Binder substitutions against UPF0102 protein SAMN04515680_1976

The target is UPF0102 protein SAMN04515680_1976, from Actinomycetes.

Target sequence: MAEKDELGRRGEQVAAEWLHENGYTLIDRNWRCPSGELDLVLRHGTTLVFVEVKTRSSLTFGHPFEAITSRKAARLRRLAAAWCREREPGAVAVRIDAIAVTDAWSDRPVVEHLTGIA

Starting binder sequence: MEFKVVDVEFHEDEGIITVIVEYEVEGENMLMDLFWKRSEEWPDEFDLYLNGLDELSDDDLEVVKLVAEKFKDAKTLKEIIEVAFQ

Here is the predicted structure of the unmutated complex.
Amino acid sequence: MAEKDELGRRGEQVAAEWLHENGYTLIDRNWRCPSGELDLVLRHGTTLVFVEVKTRSSLTFGHPFEAITSRKAARLRRLAAAWCREREPGAVAVRIDAIAVTDAWSDRPVVEHLTGIA
Amino acid sequence: MEFKVVDVEFHEDEGIITVIVEYEVEGENMLMDLFWKRSEEWPDEFDLYLNGLDELSDDDLEVVKLVAEKFKDAKTLKEIIEVAFQ
Repeated sequence: MAEKDELGRRGEQVAAEWLHENGYTLIDRNWRCPSGELDLVLRHGTTLVFVEVKTRSSLTFGHPFEAITSRKAARLRRLAAAWCREREPGAVAVRIDAIAVTDAWSDRPVVEHLTGIA
Repeated sequence: MEFKVVDVEFHEDEGIITVIVEYEVEGENMLMDLFWKRSEEWPDEFDLYLNGLDELSDDDLEVVKLVAEKFKDAKTLKEIIEVAFQ
């Protein structure tokens, strides 16, 4: 198994735990369909929240502030809708978020949560 | 309150049209997925499927009402697309 894949899984676990501590309930993870994949699906209050997780081994590799392109945002919106259609078609309030996790293997990972990115 | 349609997709195999709208609640960017299902009686027509309304906040319900009003006369895929982007 590649070291990158292990880092990504650890970052997703850190994000899920952080979100749980912040009042989110995990519903699904690593959902795949022919057109792509979703990292985390959670409920927060009356809203279904889809979280894209970005994981880094250290702060020196990049910035958590990279903007999501309009094309990537459209893709995430369509993936979220596909998840909803498969599970529970109907009127659903949705939010798409990003989490950046830095130093995921350390005792004190850095988590940054951006809401409503798409 | 107002909304903007950001996507319309037709899923022919399932007989479903998905409309995704964008709106804002207290400064937060929100989306709503809305589904039209093919009519059992008229195969070229689709009806807005309103399920799950009990679980929506008051602000989210207002968006559903606004969407329903905007699309009240749209029945076919062409009409739904035309209304979505006018």

All structures and binding effects described here are computed rather than measured, and it would take experiments to confirm them.

Round 1 makes I20V and N51F in the binder, and the variant ranks far below the starting design, our baseline. Binder I20, on strand 2, had rested against target R77 and A81, while loop residue N51 shared a backbone hydrogen bond with target A91. The variant has no reliable placement. Valine may leave a gap, or phenylalanine may disturb the loop, but the effects cannot be separated.

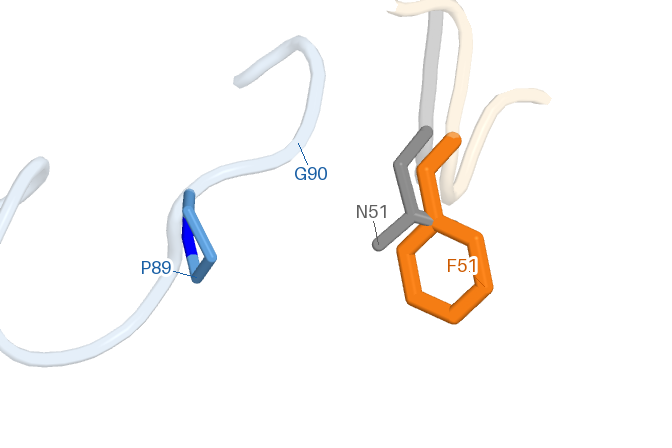
Binder N51F near target P89 and G90, with the old side chain gray, the new one orange and target residues blue. Dashes in these pictures mark polar contacts in a single prediction; the discussion ignores those that don't recur across predictions.

Round 2 tries V6W, and predicted binding is much weaker. The binder's valine, on strand 1, lies against target R77; with tryptophan, the model finds no convincing way to dock. The indole may simply be too large for this spot.

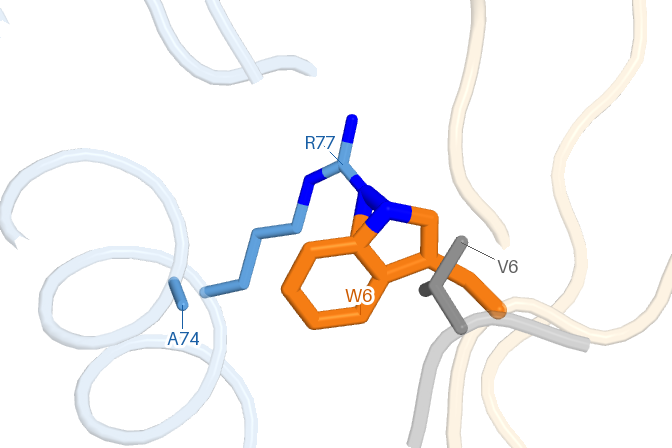
Binder V6W with target A74 and R77.

Round 3 combines D7Q, Y49Q and F85S, which together outperform the baseline in silico. Binder position 7 trades its salt bridge with target R78 for packing and hydrogen bonds with R77 and A74, the latter bonded through its backbone. Binder Y49 had leaned on target P89 and G90, whereas glutamine only grazes that loop. Binder position 85 makes no lasting target contact in either form. Elsewhere, binder I20 loses target A81 and binder L34 loses target A91. No single substitution can take the credit, and all three enter the baseline.

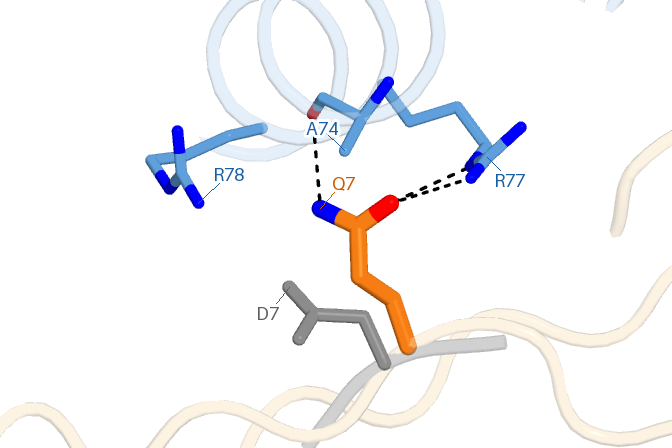
Binder D7Q with target A74, R77 and R78.

Round 4 introduces E55L, which is predicted to destabilize the complex severely. The binder's loop glutamate only brushed target T46, but the leucine sits against target A80, A81 and V94, with the binder docked differently. An exposed hydrophobic side chain may be drawing it into a competing arrangement, so these new contacts do not simply add to the old interface.

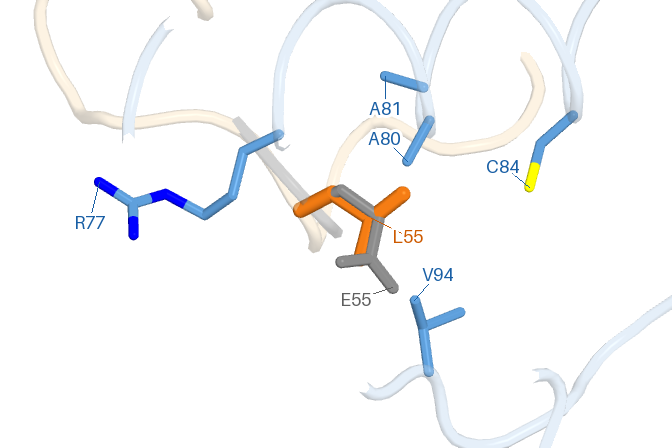
Binder E55L with target R77, A80, A81, C84 and V94, the old binder superimposed on the new pose.

Round 5 brings Y23R, D33E and D60L, and the design ranks much lower. Binder D33, on strand 3, had touched target A81 and paired its backbone with target V92. Binder D60 lay against target A93, which binder Y23 just reached. The variant's placement is too uncertain to show which change does the damage.

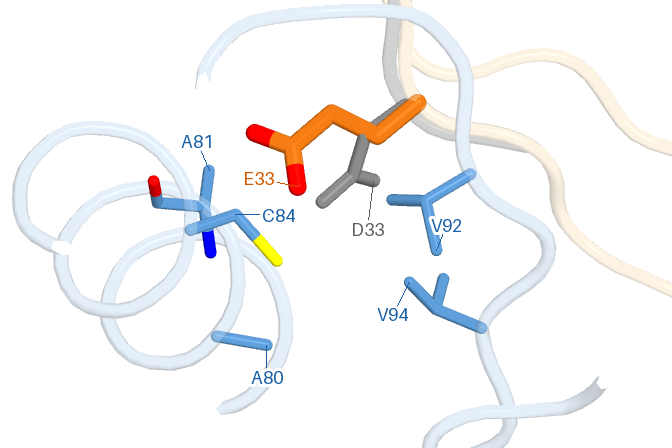
Binder D33E with target A80, A81, C84, V92 and V94.

Round 6 pairs M30K with N51D, and predicted binding weakens sharply. Binder M30 had nestled against target T47 and R95, while binder N51 hydrogen-bonded to target E88 and the backbones of P89 and A91. No dependable complex emerges. Lysine near R95 and aspartate near E88 would each bring like charges together, so either could be responsible.

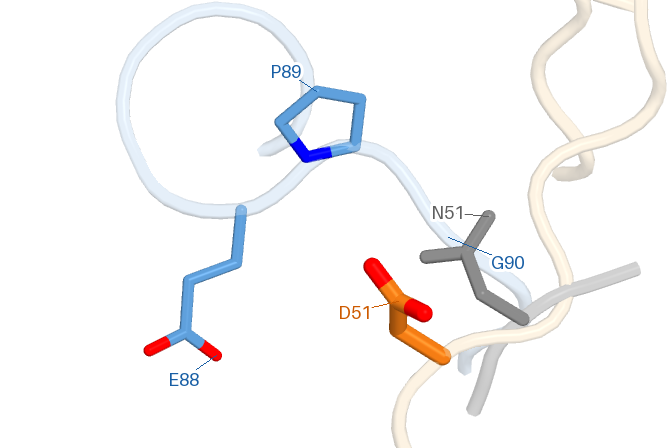
Binder N51D with target E88, P89 and G90.

Round 7 tests Q7K alone, and it underperforms badly in silico. The binder's glutamine had hydrogen-bonded to target A74 and R77, and the lysine variant cannot be placed with confidence. Repulsion from target R77 and R78 is a likely reason, since both acidic aspartate and neutral glutamine are accommodated here.

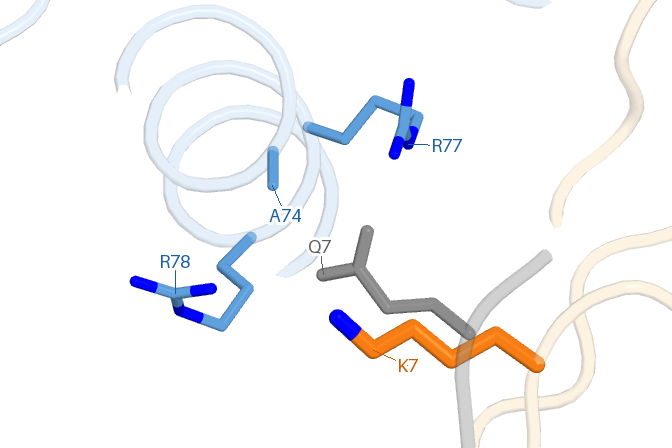
Binder Q7K with target A74, R77 and R78.

Round 8 applies I20L, M32E and F35W, a set predicted to destabilize the complex greatly. In the baseline, binder I20 meets target R77, binder M32 lies along target A91 to A93, and binder F35 fits against target C84, R85, P89 and G90. There is no trustworthy new interface to inspect. Altered branching, a charge against a nonpolar stretch and a larger ring are all plausible costs.

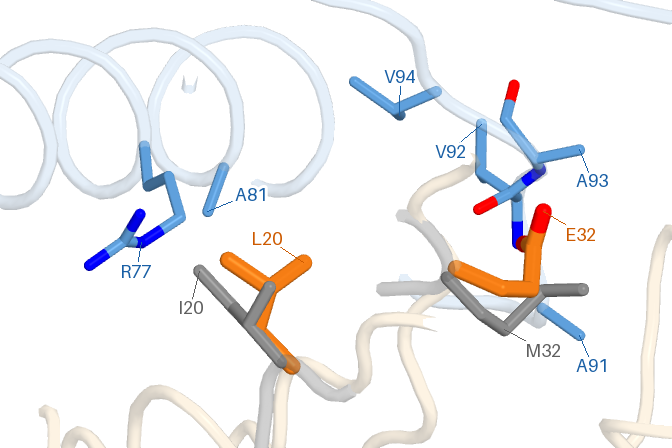
Binder M32E and I20L with target R77, A81 and A91 to V94, the variant superimposed on the earlier pose.

Round 9 makes Q49F, and the variant ranks lower. Where the binder's glutamine skimmed the target loop, phenylalanine settles against P89 and G90, but binder N51 loses its hydrogen bond to the backbone of target P89. The ring may gain packing at the expense of neighboring polar geometry. That would fit round 3, where a tyrosine left this position as part of a favorable set.

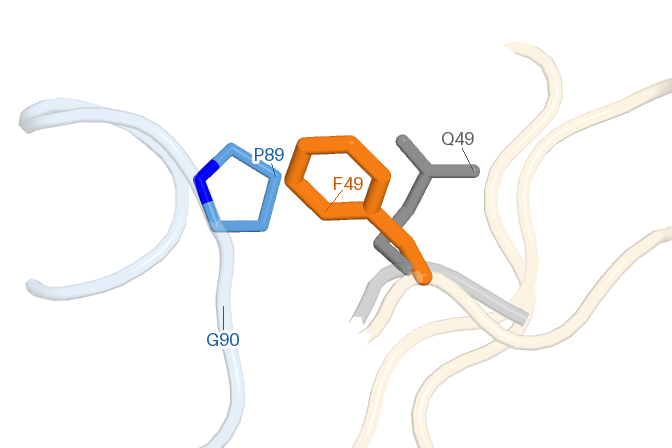
Binder Q49F with target P89 and G90.

With H11D, E55H and S57Y in round 10, predicted binding is far weaker. Binder H11 had both packed against and hydrogen-bonded to target R85, whereas binder E55 and S57 made only glancing contact with target T46. Losing the histidine is a natural suspect, even though aspartate could in principle pair with arginine, but the variant docks too uncertainly to tell.

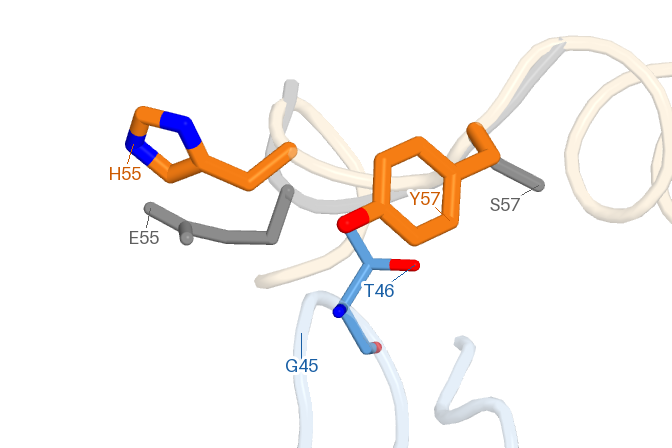
Binder E55H and S57Y with target G45 and T46, the variant superimposed on the earlier pose.

Round 11 combines E14Y, M32N and N51E, and ranks far below the baseline. Tyrosine removes the charge behind binder E14's salt bridge to target R85. Asparagine offers less nonpolar surface than binder M32 did to target A91 through A93, and glutamate puts an acid where binder N51 bonded to target E88. Any of these might explain why no credible binding mode appears.

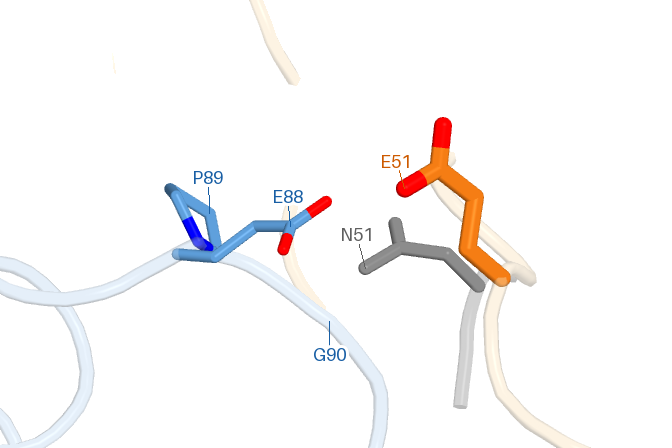
Binder N51E with target E88, P89 and G90, the variant superimposed on the earlier pose.

Round 12 makes Q7D and N51D, and the pair is predicted to stabilize the complex. Binder position 7 returns to aspartate, giving up target A74 and R77 and recovering the salt bridge to R78. Binder D51 keeps the backbone hydrogen bond to target A91 but drops those to E88 and P89, and binder I20 regains target A81. Both substitutions are carried forward. Q7 is evidently not needed to outrank the start, and suspicion for round 6 shifts toward M30K, although the backgrounds differ. The bond to P89 also looks dispensable, so its loss may not fully explain round 9.

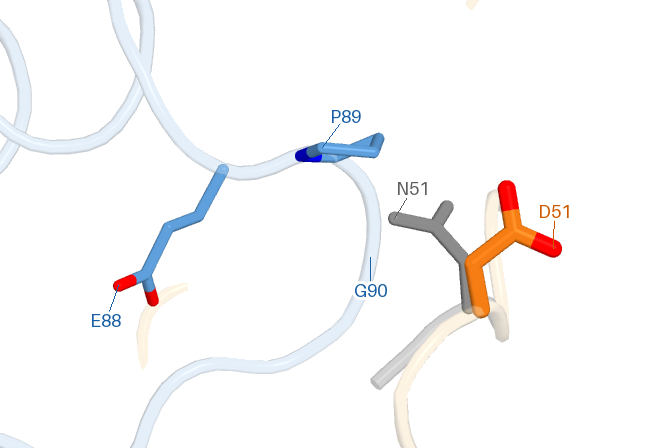
Binder N51D with target E88, P89 and G90.

Round 13 tries V6Y, E14D and I16Q, which underperform by a wide margin in silico. Binder V6 had contacted target R77, while binder E14 and I16 engaged target R85 through charge and packing respectively. The new complex is poorly defined. A large aromatic at position 6 echoes round 2, though the shorter acid and the polar replacement for isoleucine could also matter.

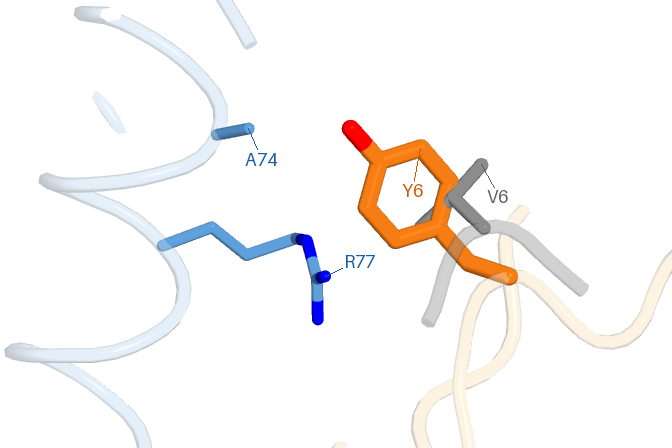
Binder V6Y with target A74 and R77.

In round 14, F35Y alone makes predicted binding much weaker. Binder F35 sits against target C84 and R85 in this baseline, and adding just a hydroxyl leaves the model without a reliable docking. The site probably lacks either room for that group or a partner to satisfy it.

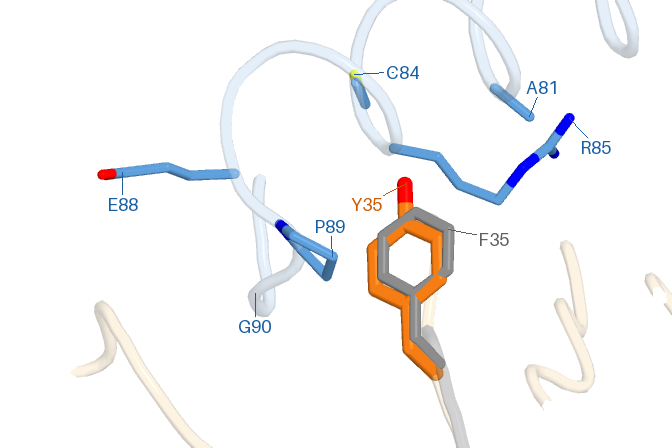
Binder F35Y with target A81, C84, R85, E88, P89 and G90.

Round 15 tests M30I, and the design ranks far lower. The binder's methionine spanned target T47 and R95; isoleucine keeps only R95, and neighboring binder N29 loses target G116. A long, flexible, uncharged side chain seems to suit this position, since isoleucine lacks the reach and the lysine of round 6 adds a charge.

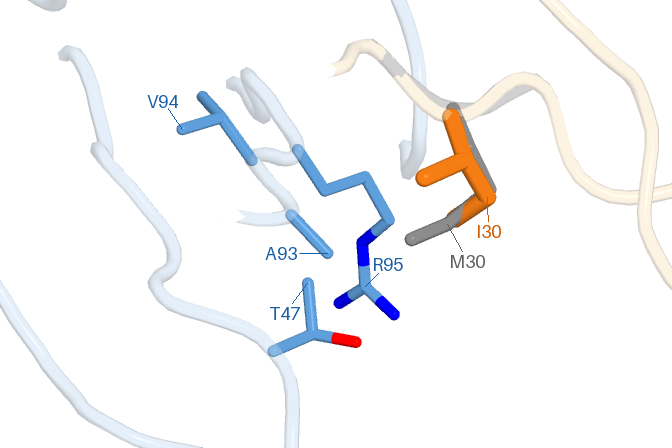
Binder M30I with target T47, A93, V94 and R95.

Round 16 introduces F35T, which is predicted to destabilize the complex markedly. The ring's packing against target C84 and R85 disappears, and threonine scarcely reaches target G90. Binder E9 and I20 also lose their packing against target R78 and A81 respectively, and binder E55 comes near the like-charged target E88. The phenyl ring appears to help seat the wider interface.

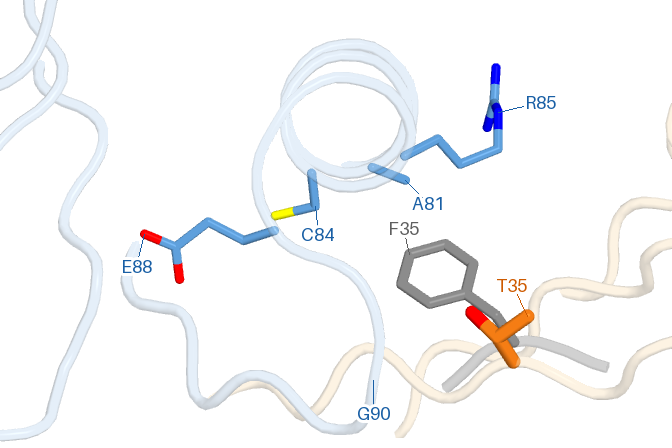
Binder F35T with target A81, C84, R85, E88 and G90.

Round 17 groups H11D, F35I and D60L, and the variant heavily underperforms in silico. Binder H11 and F35 had both engaged target R85, and binder D60 touched target A93. No clear bound arrangement replaces those contacts. The single substitutions at position 35 make F35I a reasonable suspect, but H11D and D60L have each appeared in another unfavorable set.

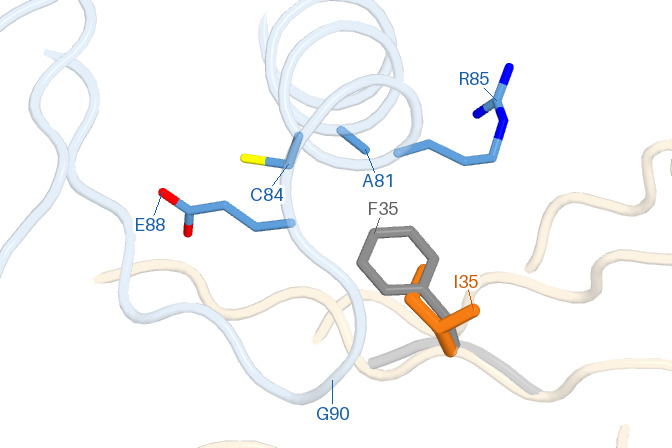
Binder F35I with target A81, C84, R85, E88 and G90, the variant superimposed on the earlier pose.

Round 18 makes D33I, and predicted binding is stronger. The binder keeps its backbone hydrogen bond to target V92, while the side chain's packing extends from target A81 to A80 and V94 as well. Isoleucine favors strands and presumably suits this nonpolar patch better than a carboxylate, which is costly to bury. Binder L34 regains target A91, although binder I20 loses target A81 and binder D51 loses its backbone bond to target A91. The gain belongs to this one substitution, which joins the baseline.

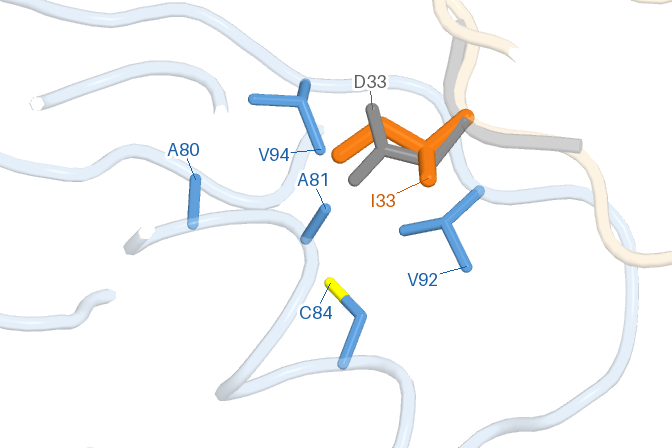
Binder D33I with target A80, A81, C84, V92 and V94.

Round 19 combines W42N, L48P and D51N, and the ranking is essentially unchanged. Binder positions 42 and 48 have no persistent target contact before or after. Where binder D51 only grazed target G90 and A91, asparagine hydrogen-bonds to the backbones of P89 and A91, while binder L34 loses target A91. The added bonds bring no net predicted benefit in this combination, and the baseline stays.

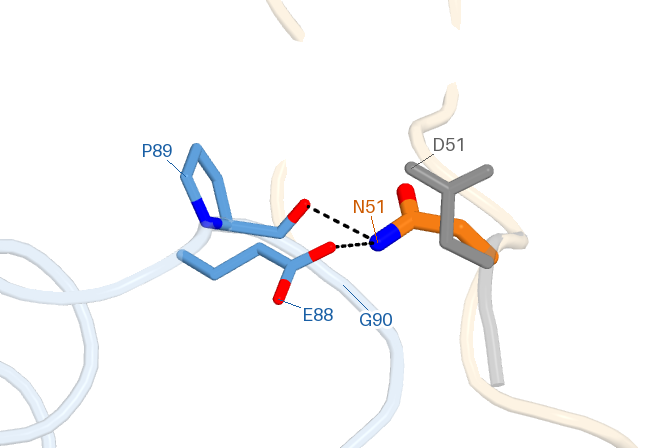
Binder D51N with target E88, P89 and G90.

The best design overall is the one from round 18, which differs from the start by D33I, Y49Q, N51D and F85S. It ranks far higher than the starting binder, and its interface is predicted with confidence.

Final binder sequence: MEFKVVDVEFHEDEGIITVIVEYEVEGENMLMILFWKRSEEWPDEFDLQLDGLDELSDDDLEVVKLVAEKFKDAKTLKEIIEVASQ

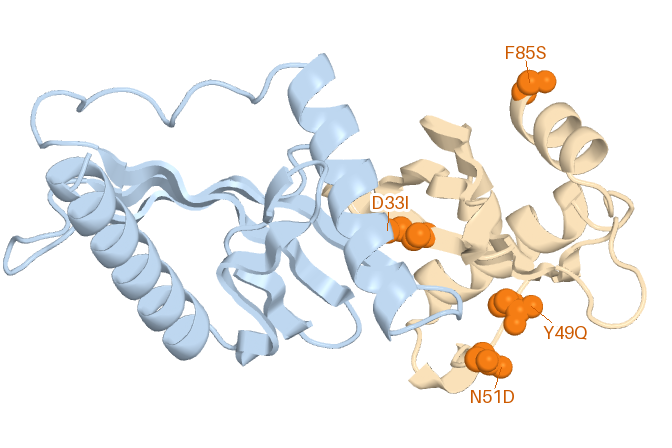
The whole final complex, with the target pale blue, the binder pale orange and side chains that differ from the start as orange spheres.

The predictions favor a binder that pairs a strand with the target's own, with binder L31 and I33 making backbone hydrogen bonds to target V94 and V92. The side chains along this stretch are hydrophobic, and their shape matters. Single substitutions support methionine at binder position 30 to reach target T47 and R95, isoleucine at 33 to cover target A80, A81 and V94, and phenylalanine at 35 against target C84 and R85. Binder M32 and L34 add packing alongside, and binder E28 and N29 extend the contact toward the target's C-terminus, though none of these is tested alone.

Facing the arginines of the target helix, the favored design offers acids supported by compact nonpolar groups. Binder D7 and E9 form salt bridges with target R78, binder H11, E14 and I16 gather around target R85, and binder I20 meets target R77. Glutamine is also tolerated at position 7, and the hydrogen bonds at position 51 appear negotiable.

The predictions argue against a positive charge at binder position 7, a bulky aromatic at 6, a shorter branched residue at 30, tyrosine or threonine at 35, and phenylalanine at 49. They also disfavor leucine at loop position 55, which reaches the same target patch as I33 but in a different docking. Added hydrophobic surface is favored where the paired strand already presents it to a nonpolar part of the target.